The target is an acetyltransferase from Alphaproteobacteria.

Target sequence: MTARAATKEDADWIAKLLGQRWGSTTIVAHGEAFDLLTLPALVADPERGLATYRLEGNDAELMSLDAVSPGQGVGTLLIEALADVLREQGIGSLWVMTTNDNLAALRFYQQRGFELRRVRPRAVHEARKLKPTIPDIGDHGIPIRDEIDLCRPLL

Starting nanobody, numbered sequentially along the chain: DVQLVESGGGLVQPGGSLRLSCAASGFTFSSYNMGWFRQAPGKEREFIGAISWDGRNTWYAYSEKGRFTISRDNSKNTLYLQMNSLRPEDTAVYYCAARRPYGGPGDFFSYWGQGTLVTVSS

A model of the two together, with the target as the first chain:
């Protein structure tokens, strides 16, 4: 199982995967909606996983991370492959956003070199205007309220 | 408190069928993708398949050969696994799990049931 840049031949599979798992190819972060199909991507062959990302100045942001079969190291493979691709492009940092209730994500990213950098208190209120299906109460009975950014230095 | 409680396991002969249920409480079931996993003795937990929050999409592990069907009933907060043509190698503890389809990158299963034992033996 290896990670590689997505090509046009992956487009139908990527759209199907995102639609199945997220209900659309659109994700909401930092008060904006993003069409993941328009972003650069890495795939884990053969059709095992997907990571989409975007570039902004000297930074990159991980926009989606999907393992078809969880618990097999696909997420880690994709993050490490993305870090390598970004280093070759001279990108200094890889960022990821999660919500305050998503303790699994906070554990997963911190274990992989991401550090807590900032909180946008109550930012999920604005996200609900764009994605009304976000529930009020999230994981572990925690109100879904805030956005948290984590950053992994690449240098 | 979040609870996922599996039921319907038991002893079945090879070639038989079982339907597992997973009763959910303590969270908004209809907002979560749901999955089935299993763990055979001495082996790592293995993904079987999952179903989207609205029931419109299902997906299965690469090794799955169409013997298993996942469904859900959001009005009853219940997830199902129909298993047909059972084989001795399907003997395992079967777990349901919930994950969110929103809130940033990653598809992490946040809640897990305690499991139900399925034994396939002559």

All structures, and all verdicts on whether binding rises, falls or holds, are computed rather than measured.

What happens when the binder's Asn57, in CDR2, changes to Val?

Prediction: Affinity is expected to stay about the same. Asn57 rests against the target's Gln20, whereas Val finds no steady partner. The binder shifts, losing a hydrogen bond to the target backbone at Arg21 and gaining others at Thr133 and Ile137, which may even out. The starting design remains the current lead.

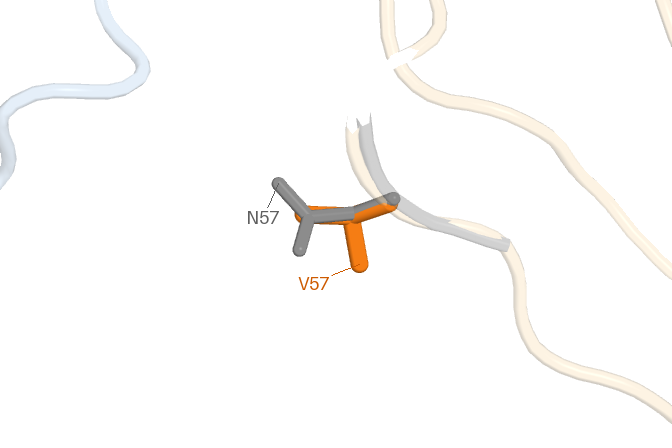
Asn57 to Val, with the old side chain gray and the new one orange; target residues, blue in close-ups, are too distant to appear here. Throughout, dashed lines are the polar contacts of just the one model drawn; the description keeps to bonds found in a majority of the models.

What about Thr58 to Asn in CDR2, combined with Pro101 to Gln, Asp107 to Tyr and Phe108 to Val in CDR3?

Prediction: This variant is predicted to bind about as well, and it is not kept. Position 58 has little contact either way, and Gln101 preserves the backbone hydrogen bond to target Lys131. Tyr107 gives up a salt bridge to target Arg21, while Val108 meets target Leu65 instead of the helix around Ala104. New hydrogen bonds from CDR1 in a shifted pose may compensate.

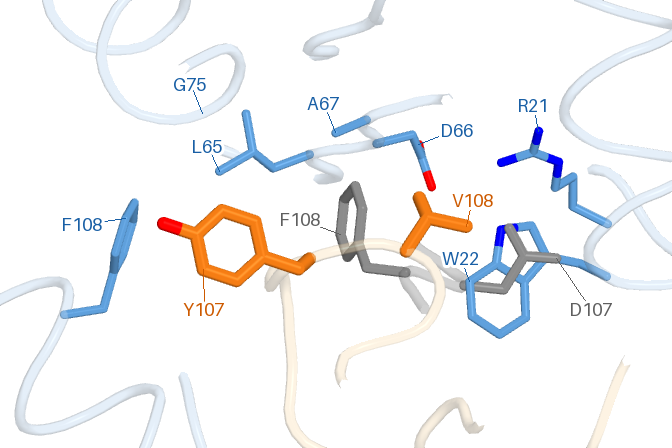
Phe108 to Val and Asp107 to Tyr, with target Arg21, Leu65, Gly75 and Phe108.

How does the binder fare with Trp53 to Tyr and Trp59 to Asp in CDR2, plus Arg100 to Tyr and Gly106 to Ala in CDR3?

Prediction: Predicted binding is far weaker, and the variant cannot be placed reliably on the target. In the current lead, the tryptophans cover target Gln20 through Gly23, Arg100 forms salt bridges with target Asp101 and Asp139, and Gly106 bonds backbone to backbone with target Leu65. Losing aromatic surface and charge pairing could be costly, but no single substitution can be blamed.

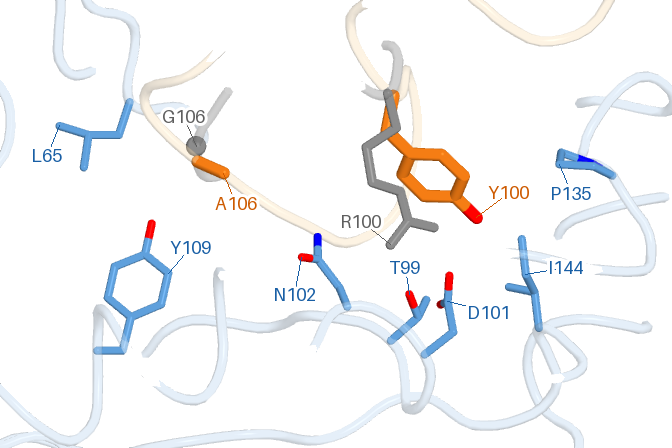
Arg100 to Tyr and Gly106 to Ala, with target Leu65, Thr99, Asp101 and Asn102.

What does Gly103 to Ile do in CDR3?

Prediction: It is expected to reduce affinity. Gly103 only grazes the target around Thr98. Ile reaches target Trp22, Ile27 and Leu36, a reasonable hydrophobic match, but the binder loses Arg100's salt bridge to Asp139 and Pro101's hydrogen bond to Lys131. Making room for the side chain seems to disturb the loop.

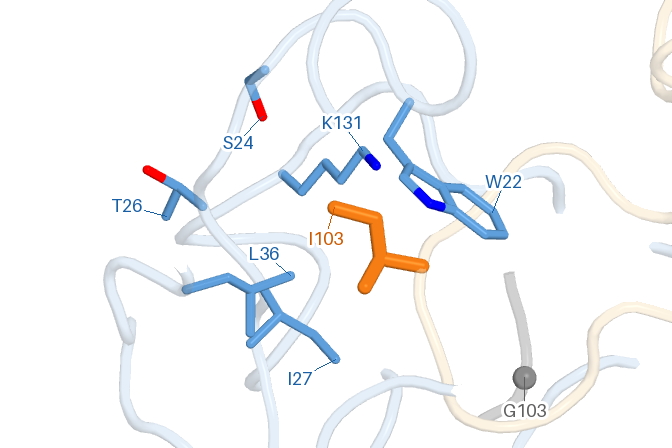
Gly103 to Ile, with target Trp22, Ile27, Leu36 and Lys131.

How does Ser110 to Asn, late in CDR3, affect binding?

Prediction: The variant is expected to be a stronger binder and becomes the current lead. Ser110 hydrogen-bonds to target Asp139, yet Asn has no lasting contact, so local chemistry does not explain the gain. It may come from the altered pose, in which binder Ser31 and Trp53 bond to the target backbone at Ile137 and Thr133.

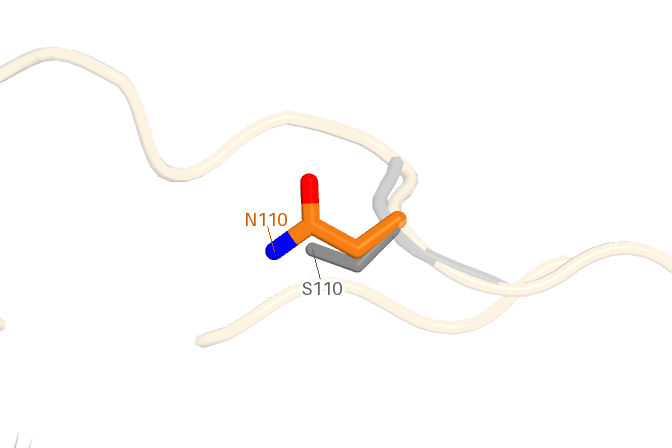
Ser110 to Asn, with no target residue near enough to draw.

With Asn110 in place, what does Asn57 to Val do?

Prediction: Predicted binding is essentially unchanged. Neither side chain engages the target steadily in this pose, which probably explains the indifference. Asn57 stays.

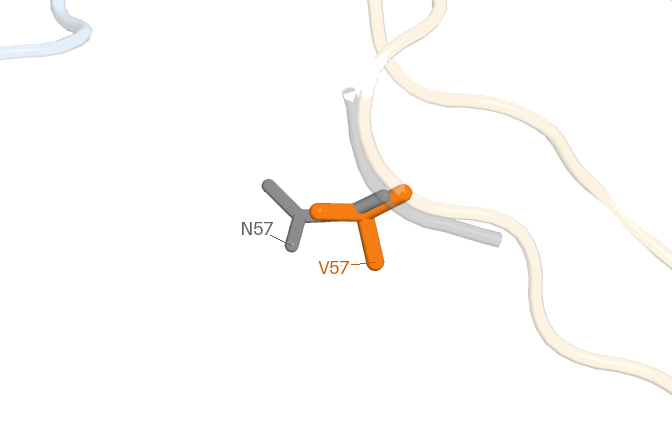
Asn57 to Val, with no target residue in drawing range.

What follows from Ser31 to Trp in CDR1?

Prediction: The nanobody is predicted to bind worse. Ser31 touches target Pro135 and hydrogen-bonds to the backbone of Ile137. Trp lies against target Ile137 and Gly138 without that bond, suggesting that a small hydroxyl suits this stretch of backbone better than a large ring.

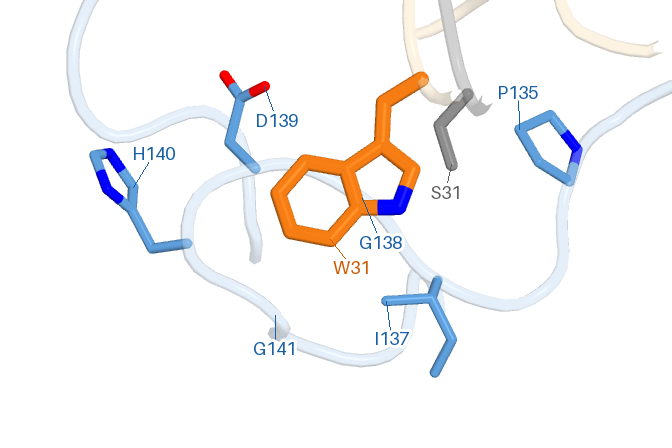
Ser31 to Trp, with target Pro135, Ile137 and Gly138.

And Thr28 to Pro, also in CDR1?

Prediction: Little change in affinity is expected, and the current lead stands. Thr28 just brushes target Gly138 and Gly141, and Pro brushes only Gly138, so there appears to be little at stake.

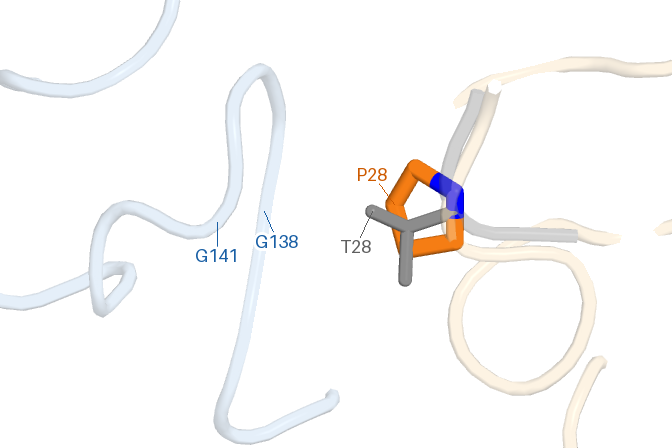
Thr28 to Pro, with target Gly138 and Gly141.

How does CDR3 respond to Gly103 to His?

Prediction: Predicted binding is weaker. In the current lead, the glycine backbone hydrogen-bonds to target Thr98 and Asn102. His instead bonds to target Trp22 and touches Ile27, while binder Pro101 and Tyr102 lose hydrogen bonds to Lys131 and Glu147. As with Ile, new contacts seem to come at the neighbors' expense.

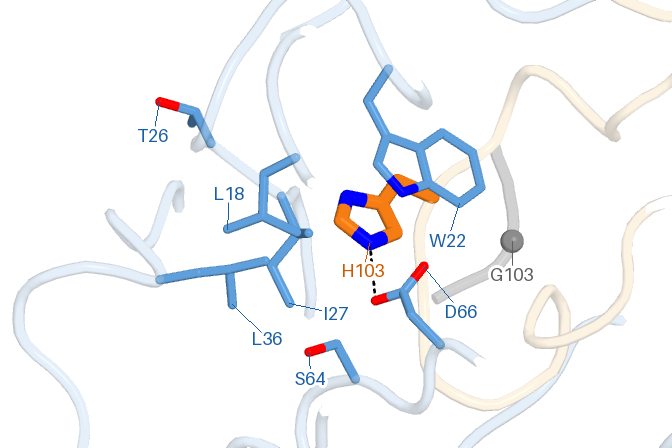
Gly103 to His, with target Trp22, Ile27 and Leu36.

What is the effect of Asp54 to Leu in CDR2?

Prediction: It is expected to reduce affinity sharply. Neither residue holds a contact with the target, so the interface offers no explanation. Asp often stabilizes turns by bonding to nearby backbone, and Leu might fail to support the loop's shape.

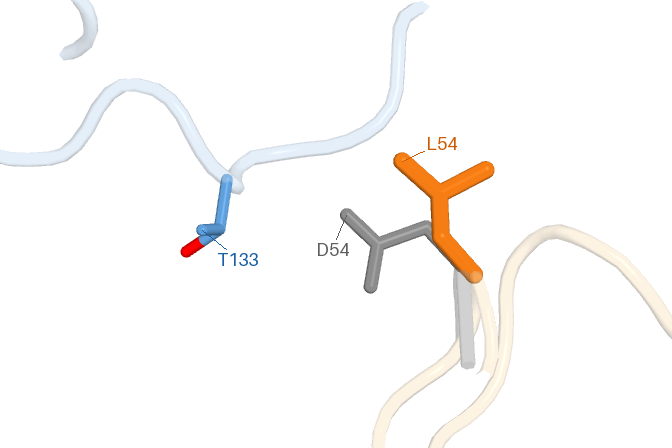
Asp54 to Leu, with target Thr133.

What if Arg99, at the start of CDR3, changes to Lys?

Prediction: The variant is expected to be a comparable binder, and Arg99 stays. Both side chains lie against target Arg21 and Trp22, and both are long and positively charged, so they plausibly do the same job.

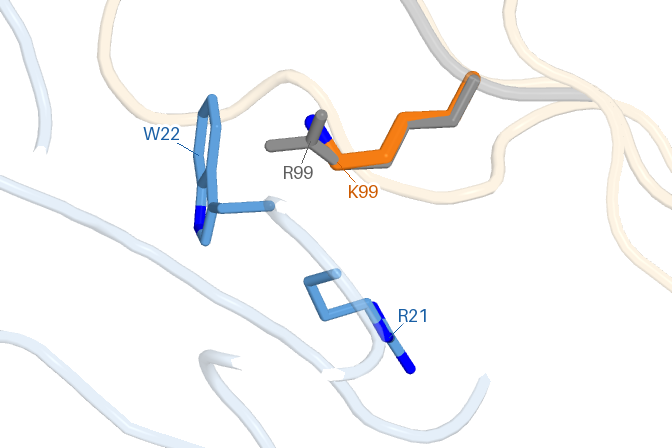
Arg99 to Lys, with target Arg21 and Trp22.

How does Asn33 to Ser in CDR1 compare with the current lead?

Prediction: It is predicted to bind better and is carried forward alongside Asn110. Asn33 has no stable contact, and Ser only skims target Arg21. The pose moves, however, bringing binder Phe47 onto target Ser69 and Pro70, and binder Trp53 onto Trp22, while CDR1 loses bonds to target Ile137 and Asp139. The smaller side chain may permit this seating.

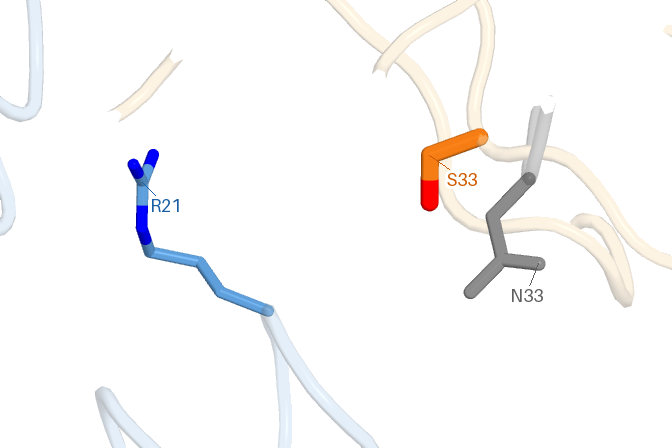
Asn33 to Ser, with target Arg21.

Now that Ser33 is present, what does Asn57 to Val do?

Prediction: Here it is expected to give a weaker binder. Asn57 now hydrogen-bonds to target Gln20. Val still touches that residue, but its side chain cannot form the bond, and binder Trp53 loses contact with target Trp22 and Gly23. A previously neutral substitution apparently becomes costly once the amide has a bonding partner.

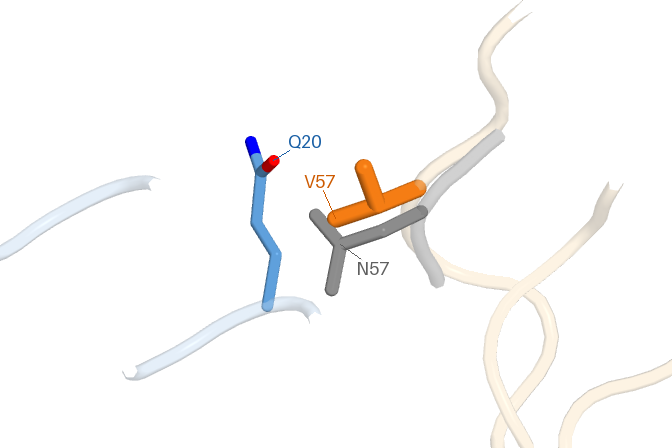
Asn57 to Val, with target Gln20.

What happens when Asn57 to Val comes with Tyr102 to Trp, Gly106 to Ala and Phe109 to Trp in CDR3?

Prediction: The combination is expected to enhance affinity and becomes the current lead. In a shifted pose, Val57 exchanges the hydrogen bond for packing against target Lys16, Gly19 and Gln20. Tyr102 contacts target Thr99, Val124 and Ile134, whereas Trp meets Ile134, Pro135 and Ile144, a nonpolar patch suited to a broad ring. Trp109 reaches target Pro70, where Phe had no regular contact, and Ala106 loses glycine's backbone bond to target Leu65. Added packing may outweigh the lost bonds, though the credit belongs to the set as a whole.

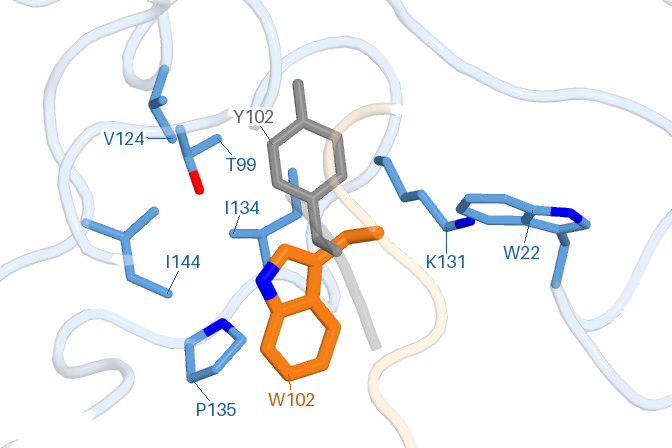
Tyr102 to Trp, with target Thr99, Val124, Ile134, Pro135 and Ile144.

In this remodeled CDR3, what comes of Gly103 to His?

Prediction: The variant is predicted to bind much worse. Gly103 lightly touches target Trp22, Met97 and Thr99. His bonds to the backbone of target Val28 and presses against Thr99, Val124 and Ile134, while binder Glu44 loses its packing on Gln72. These contacts hardly explain so large a drop, but the loop may need glycine's small size or backbone freedom.

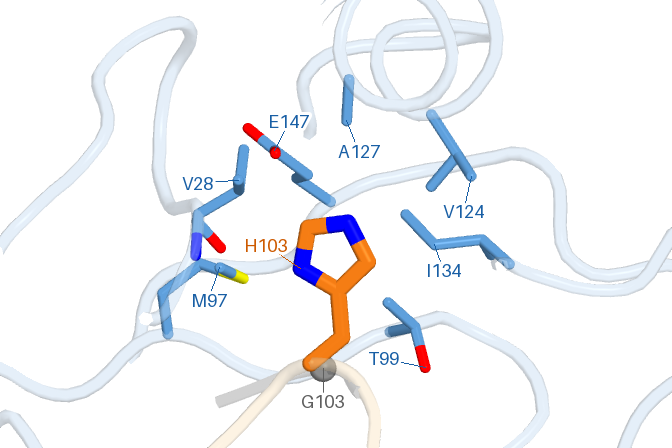
Gly103 to His, with target Val28, Thr99, Val124 and Ile134.

What does Trp59 to Val do in CDR2?

Prediction: Predicted binding is weaker, so Trp59 stays. Its ring spans target Trp13, Lys16, Leu17 and Val68, while Val reaches only Lys16 and Gln20. Although hydrophobic, Val is probably too small to cover this helix face.

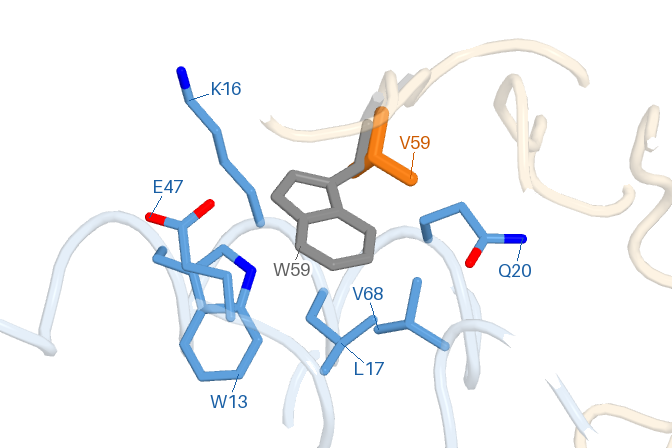
Trp59 to Val, with target Trp13, Lys16, Leu17, Gln20 and Val68.

The best design overall carries Asn33 to Ser, Asn57 to Val, Tyr102 to Trp, Gly106 to Ala, Phe109 to Trp and Ser110 to Asn. It is predicted to bind far better than the starting nanobody, and its interface is modeled with confidence.

Its sequence: DVQLVESGGGLVQPGGSLRLSCAASGFTFSSYSMGWFRQAPGKEREFIGAISWDGRVTWYAYSEKGRFTISRDNSKNTLYLQMNSLRPEDTAVYYCAARRPWGGPADFWNYWGQGTLVTVSS

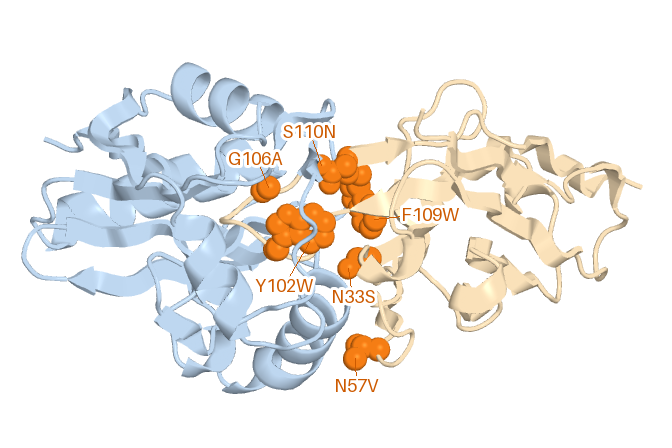
The final complex, with the target pale blue, the binder pale orange and the substituted side chains as orange spheres.

Against this target, the predictions favor large aromatic side chains on nonpolar patches: binder Trp59 against the helix bearing Trp13 and Leu17 and, though tested only within a group, Trp102 beside target Ile134 and Pro135 and Trp109 on target Pro70. Binder Pro105 and Phe108 add hydrophobic contact. Positive side chains meet the target's acids, with Arg99 paired to Asp66 and Arg100 to Asp101 and Asp139. Small polar residues suit binder positions 33 and 110, which in the final model hydrogen-bond to the target's Gln20–Arg21 backbone and to Asp139, respectively.

The predictions also favor keeping the binder's Gly103, Ser31 and Asp54. They argue against bulk at 103 or 31, Leu at 54 and a small side chain at 59, while the preference at 57 depends on the surrounding substitutions and the pose.